# Mutating a nanobody against an iron hydrogenase domain protein

The target is an iron hydrogenase large subunit C-terminal domain-containing protein from Enterocloster, and the binder is a 114-residue nanobody.

Target sequence: MKYIWINPVAENMYTREALGCFLKKHGLIQVRCNKDWGVVVKEKYKAQVGAGPDTVADMRCPVAGRMAADYLYRQGEHGSGEPIRGKQGPSLVIPDIEPILIHCAREISGRRDLCDGQKLITTPCQALADAGNALKLKDTRFLTWNGLLQELGDTVEGTCAEYSVQAGVKTCLKSSPIPPGFFENLGIDTVSLTGEENIREYFEGKSWKQVRLVEMLCCHMGCHNGDGVTTDEKKV

Starting design: QVQLVETGGGLVQPGGSLRLSCTASGFFVIYSFMTWYRQAPGKQRELVAVILSDGRTTNYTDSVRGRFTISRDNTKNMVYLQMNSLKPEDTAVYYCNVNYSSSWGQGTQVTVSS

In silico complex, binder last:
Amino acid sequence: MKYIWINPVAENMYTREALGCFLKKHGLIQVRCNKDWGVVVKEKYKAQVGAGPDTVADMRCPVAGRMAADYLYRQGEHGSGEPIRGKQGPSLVIPDIEPILIHCAREISGRRDLCDGQKLITTPCQALADAGNALKLKDTRFLTWNGLLQELGDTVEGTCAEYSVQAGVKTCLKSSPIPPGFFENLGIDTVSLTGEENIREYFEGKSWKQVRLVEMLCCHMGCHNGDGVTTDEKKV
Amino acid sequence: QVQLVETGGGLVQPGGSLRLSCTASGFFVIYSFMTWYRQAPGKQRELVAVILSDGRTTNYTDSVRGRFTISRDNTKNMVYLQMNSLKPEDTAVYYCNVNYSSSWGQGTQVTVSS
């Protein structure tokens, strides 16, 4: 048995019929999580913000998370890491909160009803796939959506060509499907950043000390570096 | 979540050597900097060494510089502390840590005594 959990970006690029035919052709059984891990992750960030006065870094993007960690290290006194004497270094916290996709993967990997097969987890970017595979979850492999298509030597026929922004209506993506704004409406003083240079410049300017939560996605306008979504960038 | 397990402590004579190991598990470990701390009886926990995710950028507190070497192997999720020329002042419980977090393992005891 080969089970597949498909990241929302890739799932929404195609009509349900076209994706279904593709999965059946390759002997892949689509699975979904039983739990709403998006709600759980939001609750974990709320709890982290409430646990103390420090600014919390969003760790859902592993590349942005590394940038925050490297920044935190450089802010340690003299780079020697002398955070013990009266101050824990900068007022920035790197929480141990895994991305929604990883929570989903842990459920899928551990489900008794799926124990008879391999589980594939598709990701929007290679960094997320690499970090997921480093966990060595039982009978579970992460790969980008584009990586899956390449392995199978195939494509999905029947992309969604229409974009609609209305409640209850299917949307076909013209831009990143994981835009900033995940933490909106949580009542937390939040700044939202996309793009590696913007994140770097923001930390160098130290404006993060003025907010409680820094949302960060390394790719411009959100996650799109492995699933074939084209960005709606105004080009040069 | 990150889980930290320290091993390799023991009793050693002055001038001896020990190699500590830390298994660090968690999604962000390969993107994180890792540290060793130590806590002697009746003292506050103090930083000993740090290594960045690149596996090459390191720093040490002055009292151990030249005697201790921090290293990591991201393929095995391991961080090491090679401790040479040990002194009685190095006697402590040693802890590894990720990104200066408030999450700690149980540590491993190092005792340097004749």

Residues are numbered sequentially along each chain, not by an antibody scheme. Every structure and outcome here is computed, and none has been checked by experiment.

The starting design leans heavily on CDR1. Its F27 lies among target P62, E98, P99, I102, L128, A131 and L135, with F28, I30 and Y31 alongside. Binder F33 and the CDR2 residues V50 and L52 gather around target Y73, while N99 and Y100 in CDR3 meet target I94 and L72. In the framework, the backbone of V2 hydrogen-bonds to target D96.

Each mutant is built on, and compared with, the best design so far, called the reference.

## F33Y and L52N

Here is what F33Y with L52N does to this binder: it sharply lowers predicted affinity. In the reference, both residues touch target Y73, and F33 also meets target A69. The mutant has no reliable pose to inspect. Both mutations add polarity, which may suit this patch poorly.

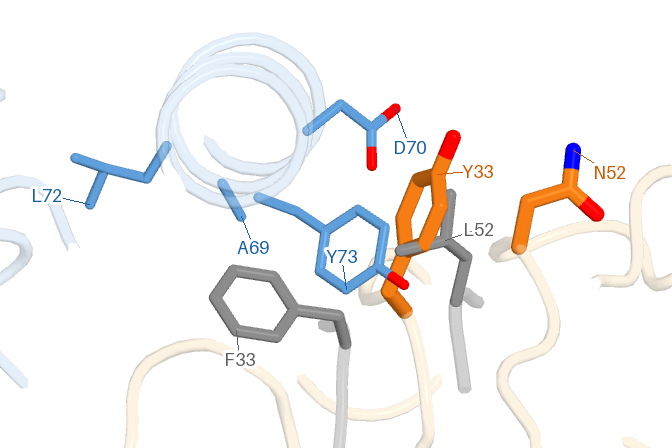
F33Y and L52N near target A69, L72 and Y73, with old side chains gray, new ones orange and target residues blue. Throughout, dashed lines are the polar contacts of just the one model drawn; the discussion ignores those that don't recur across predictions.

## F28Y and Y31N

F28Y with Y31N gives a large predicted loss. F28 touches target M59, P62 and P99, but Y28 keeps only P99. Y31 lies against target P62, R66 and A131 and hydrogen-bonds to the backbone of target A127. The shorter N31 loses that bond and only grazes the surface. Either mutation could be responsible.

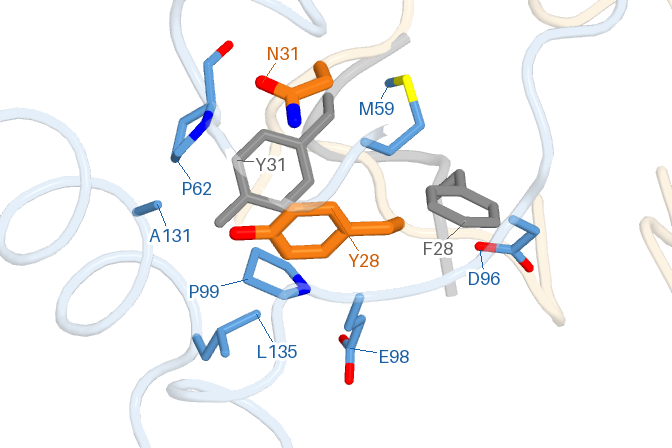
F28Y and Y31N near target M59, P62 and P99, with the old binder laid onto the new pose.

## Y31E and Y100P

The Y31E/Y100P mutant shows greatly reduced binding in the prediction, and cannot be placed with confidence. It gives up the rings that meet target P62 and L72. Glutamate might pair with target R66 but cannot supply a flat packing face, and proline may distort CDR3.

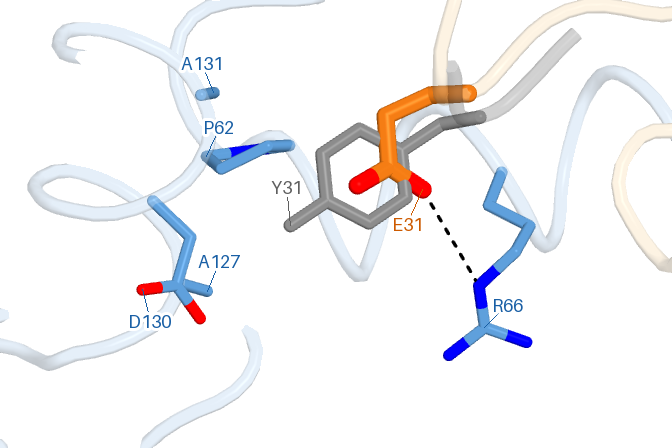
Y31E near target P62, R66 and A127.

## L52E and Y100F

The L52E/Y100F mutant is expected to bind far less strongly. E52 scarcely reaches target Y73, which leucine rests against. F100 keeps target L72 and adds Y73 and H78, while binder N99 moves from target I94 to A69. Replacing a hydrophobic contact with a charge may cost more than the new contacts repay.

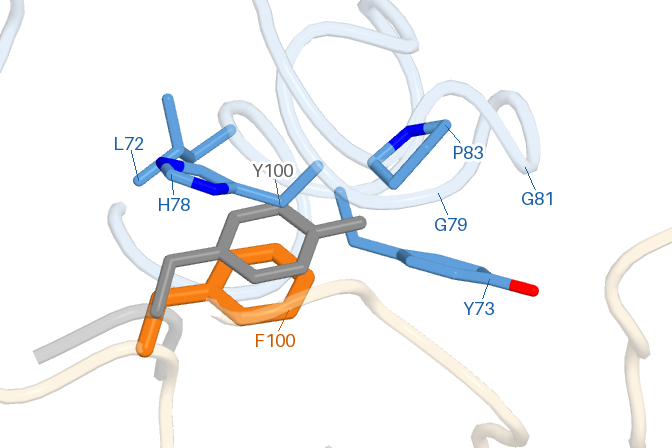
Y100F near target L72, Y73 and H78.

## F28S and F33H

If F28S and F33H are engineered into this binder, the target is predicted to find it a much looser partner. Two phenylalanines, one by target P62 and one by target Y73, become more polar, and no dependable pose emerges. Weakening two hydrophobic patches at once is a plausible cause.

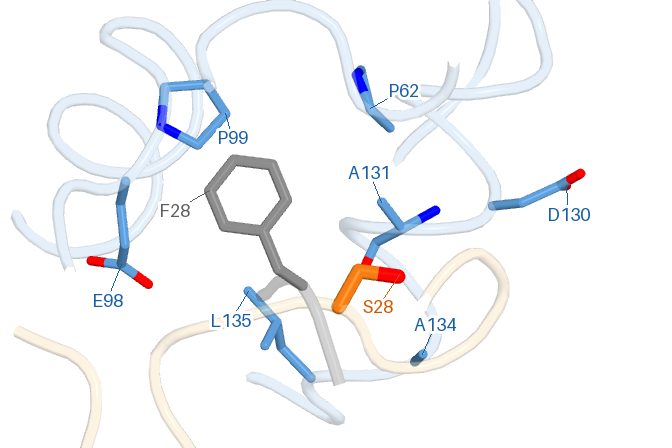
F28S near target P62, E98 and P99.

## I30L and F33V

Once I30L and F33V are adopted, the modelled binder holds the target more tightly. Position 30 moves from target A131 and A134 to D130, and V33 keeps target A69 but releases Y73. Binder F28 gains target D96, I97 and E98, while Y31 loses its hydrogen bond. Both new side chains remain hydrophobic and may let CDR1 settle differently, though neither can be credited alone. This mutant becomes the reference.

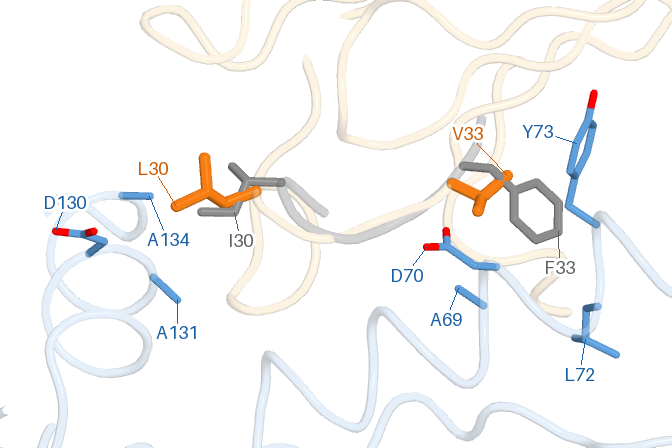
I30L and F33V near target A69, Y73, D130 and A134.

## L30H and T58V

Together, L30H and T58V lower predicted affinity steeply. L30 rests on target D130, whereas H30 only brushes target A134, so the ring may fit this helix less well. In CDR2, threonine and valine at 58 both skim target Y73, leaving any effect there unexplained.

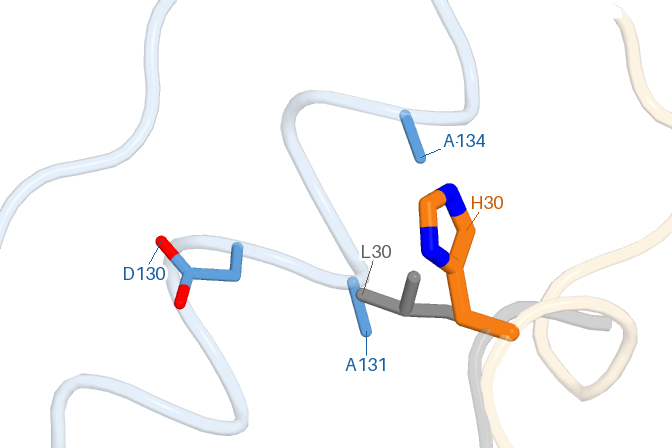
L30H near target D130, A131 and A134.

## F28D and L52E

For F28D with L52E, the result is a large predicted loss, without a trustworthy pose. F28 now lies against target M59, D96, I97 and E98, so an aspartate there may be repelled by the two acids. L52E again puts a charge beside target Y73.

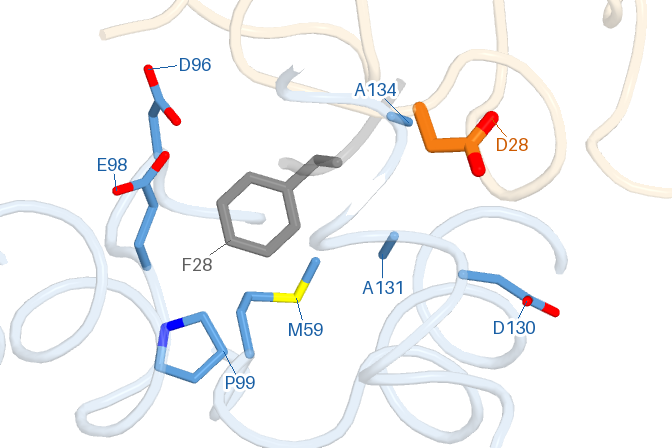
F28D near target M59, D96 and E98, with the mutant laid onto the earlier design's pose.

## Y31F and V33F

The Y31F/V33F mutant shows roughly unchanged binding in the model. F31 keeps target P62, R66 and A131 but drops A127. F33 extends from target A69 to L72 and Y73, while binder L30 and T57 lose contacts. The ring at 31 may matter more than its hydroxyl, although the two mutations could offset each other. The reference stays.

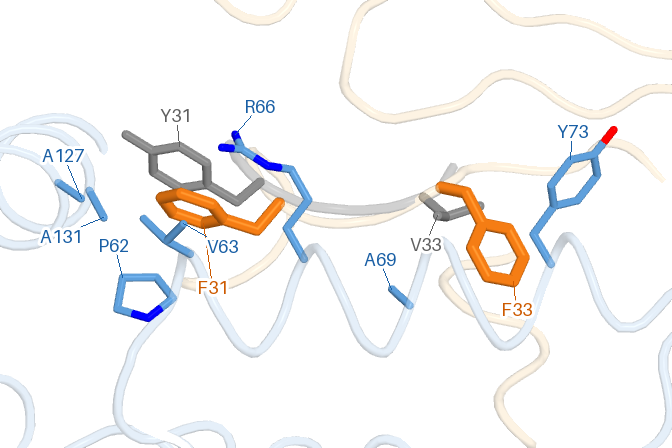
Y31F and V33F near target P62, R66, A69 and Y73.

## F27W and S102T

The F27W/S102T mutant is predicted to bind more strongly. W27 keeps target P62, E98, P99, I102 and L135, gains M59, and lets go of L128 and A131. Binder Y31 recovers its hydrogen bond, while F28 leaves target I97 and E98. In CDR3, S102 has no lasting contact and T102 just grazes target R85. The larger ring filling a mostly hydrophobic site is the likelier explanation, but both mutations are carried into the new reference.

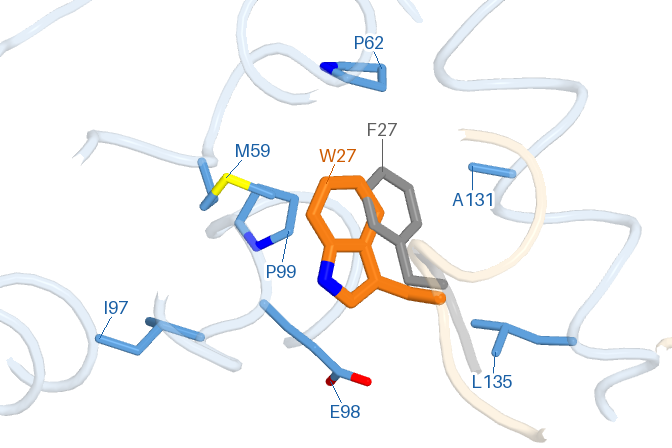
F27W near target M59, P62, P99 and L135.

## G26Y and F28G

With G26Y and F28G built in, the target is expected to find the binder a tighter partner. G26 skims target L135, and Y26 adds only light touches to target M59 and D96. G28 gives up the phenylalanine's contacts with target M59, P62 and G65. The contacts do not explain the gain, though glycine may give the loop useful freedom beside W27. This mutant becomes the reference.

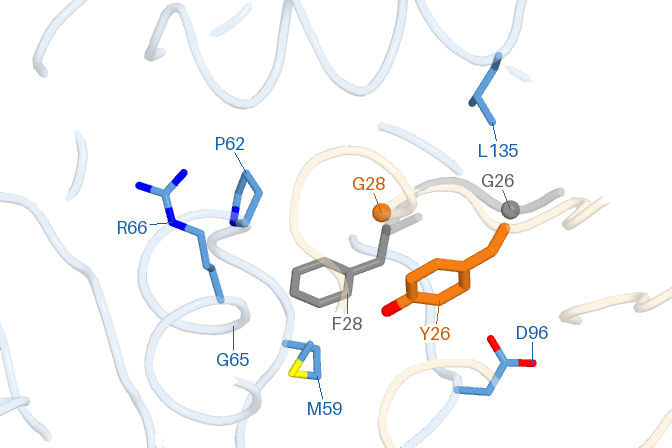
F28G and G26Y near target M59, P62, D96 and L135.

## V33I and Y100F

Once V33I and Y100F are introduced, the binder is predicted to hold the target more loosely. I33 adds target Y73 to the A69 contact. F100 keeps target L72 and Y73 but loses G81 and P83, suggesting that the hydroxyl helps tyrosine reach that loop. Binder Y31 also loses its hydrogen bond, and framework L47 leaves target S80.

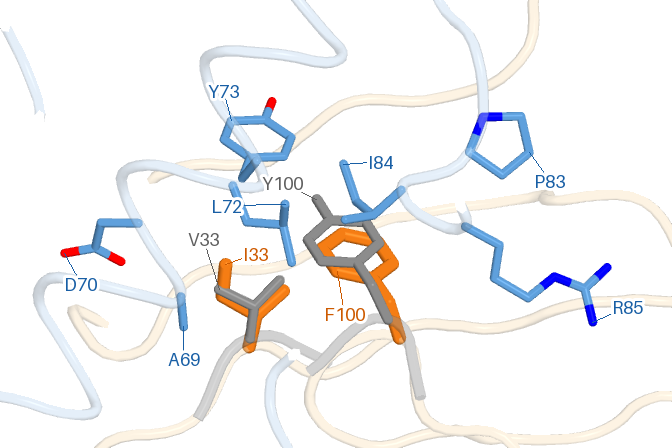
Y100F and V33I near target A69, L72, Y73 and P83.

## V50H and L52Q

V50H with L52Q cuts predicted affinity heavily. H50 still meets target Y73, as valine does, but Q52 only brushes it and target D70. The pose shifts, giving binder Y37 a hydrogen bond to the backbone of target H78 and costing Y31 its own. Polar side chains probably cover the Y73 ring less well.

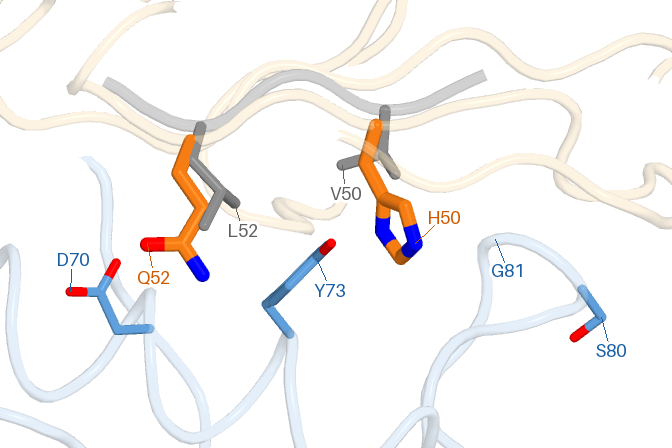
L52Q and V50H near target D70 and Y73.

## S53E and T58V

S53E with T58V brings a large predicted loss. In CDR2, S53 hardly touches target R66. E53 forms a salt bridge with it but also approaches the negative target D70, which may cancel the benefit. Position 58 still skims target Y73, and the pose shifts, taking binder N59 off that ring. T58V also appears in an earlier large loss, so it may share the blame.

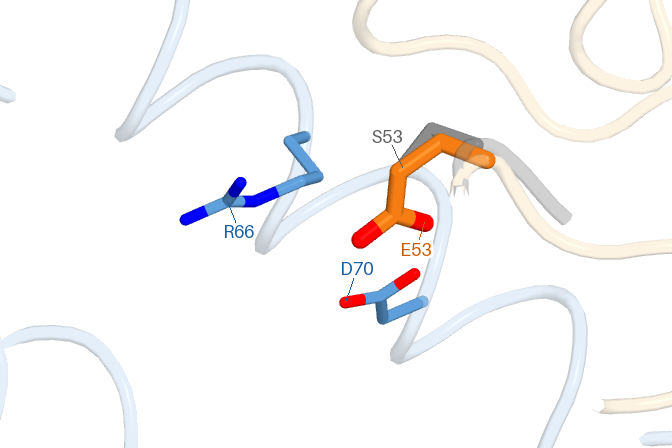
S53E near target R66 and D70.

## L52I and S53G

The L52I/S53G mutant shows much weaker binding in the prediction. I52 still lies against target Y73, while G53 loses serine's faint touch on target R66. The pose shifts: binder L30 leaves target D130 and A134, and Y31 loses its hydrogen bond. Isoleucine's branching or glycine's flexibility may reshape CDR2.

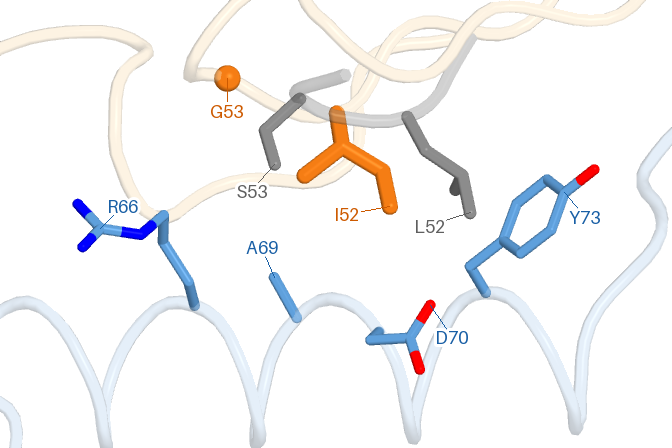
L52I and S53G near target R66, D70 and Y73.

## What this target wants

The best design carries G26Y, F27W, F28G, I30L, F33V and S102T. Its modelled interface is confident, and its predicted binding is far better than the starting design's.

Final design: QVQLVETGGGLVQPGGSLRLSCTASYWGVLYSVMTWYRQAPGKQRELVAVILSDGRTTNYTDSVRGRFTISRDNTKNMVYLQMNSLKPEDTAVYYCNVNYSTSWGQGTQVTVSS

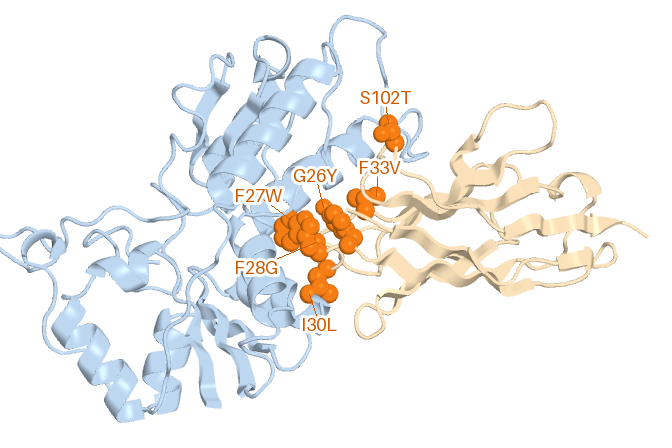
The final complex, with the target pale blue, the binder pale orange and side chains that differ from the start as orange spheres.

Mutations always come in pairs here, so single-position preferences are inferences. In CDR1, the predictions favor a large aromatic at 27 against target P62, P99, I102 and L135, an aliphatic residue at 30, and an aromatic at 31 beside target P62 and R66. Position 33 suits a hydrophobic side chain over target A69, with valine in the best design. Position 28 can do without a side chain, at least alongside Y26 and W27.

Around target Y73, the predictions favor keeping binder V50, L52 and Y100, with the tyrosine also reaching target L72, G81 and P83. Every mutant that replaces L52 fares much worse, even with isoleucine.

They disfavor polar or charged replacements at 30, 31, 33, 50 and 52, acids near target D70, D96 or E98, and changes to S53 or T58. A new salt bridge or extra contact is not enough, especially when the pose shifts to make it.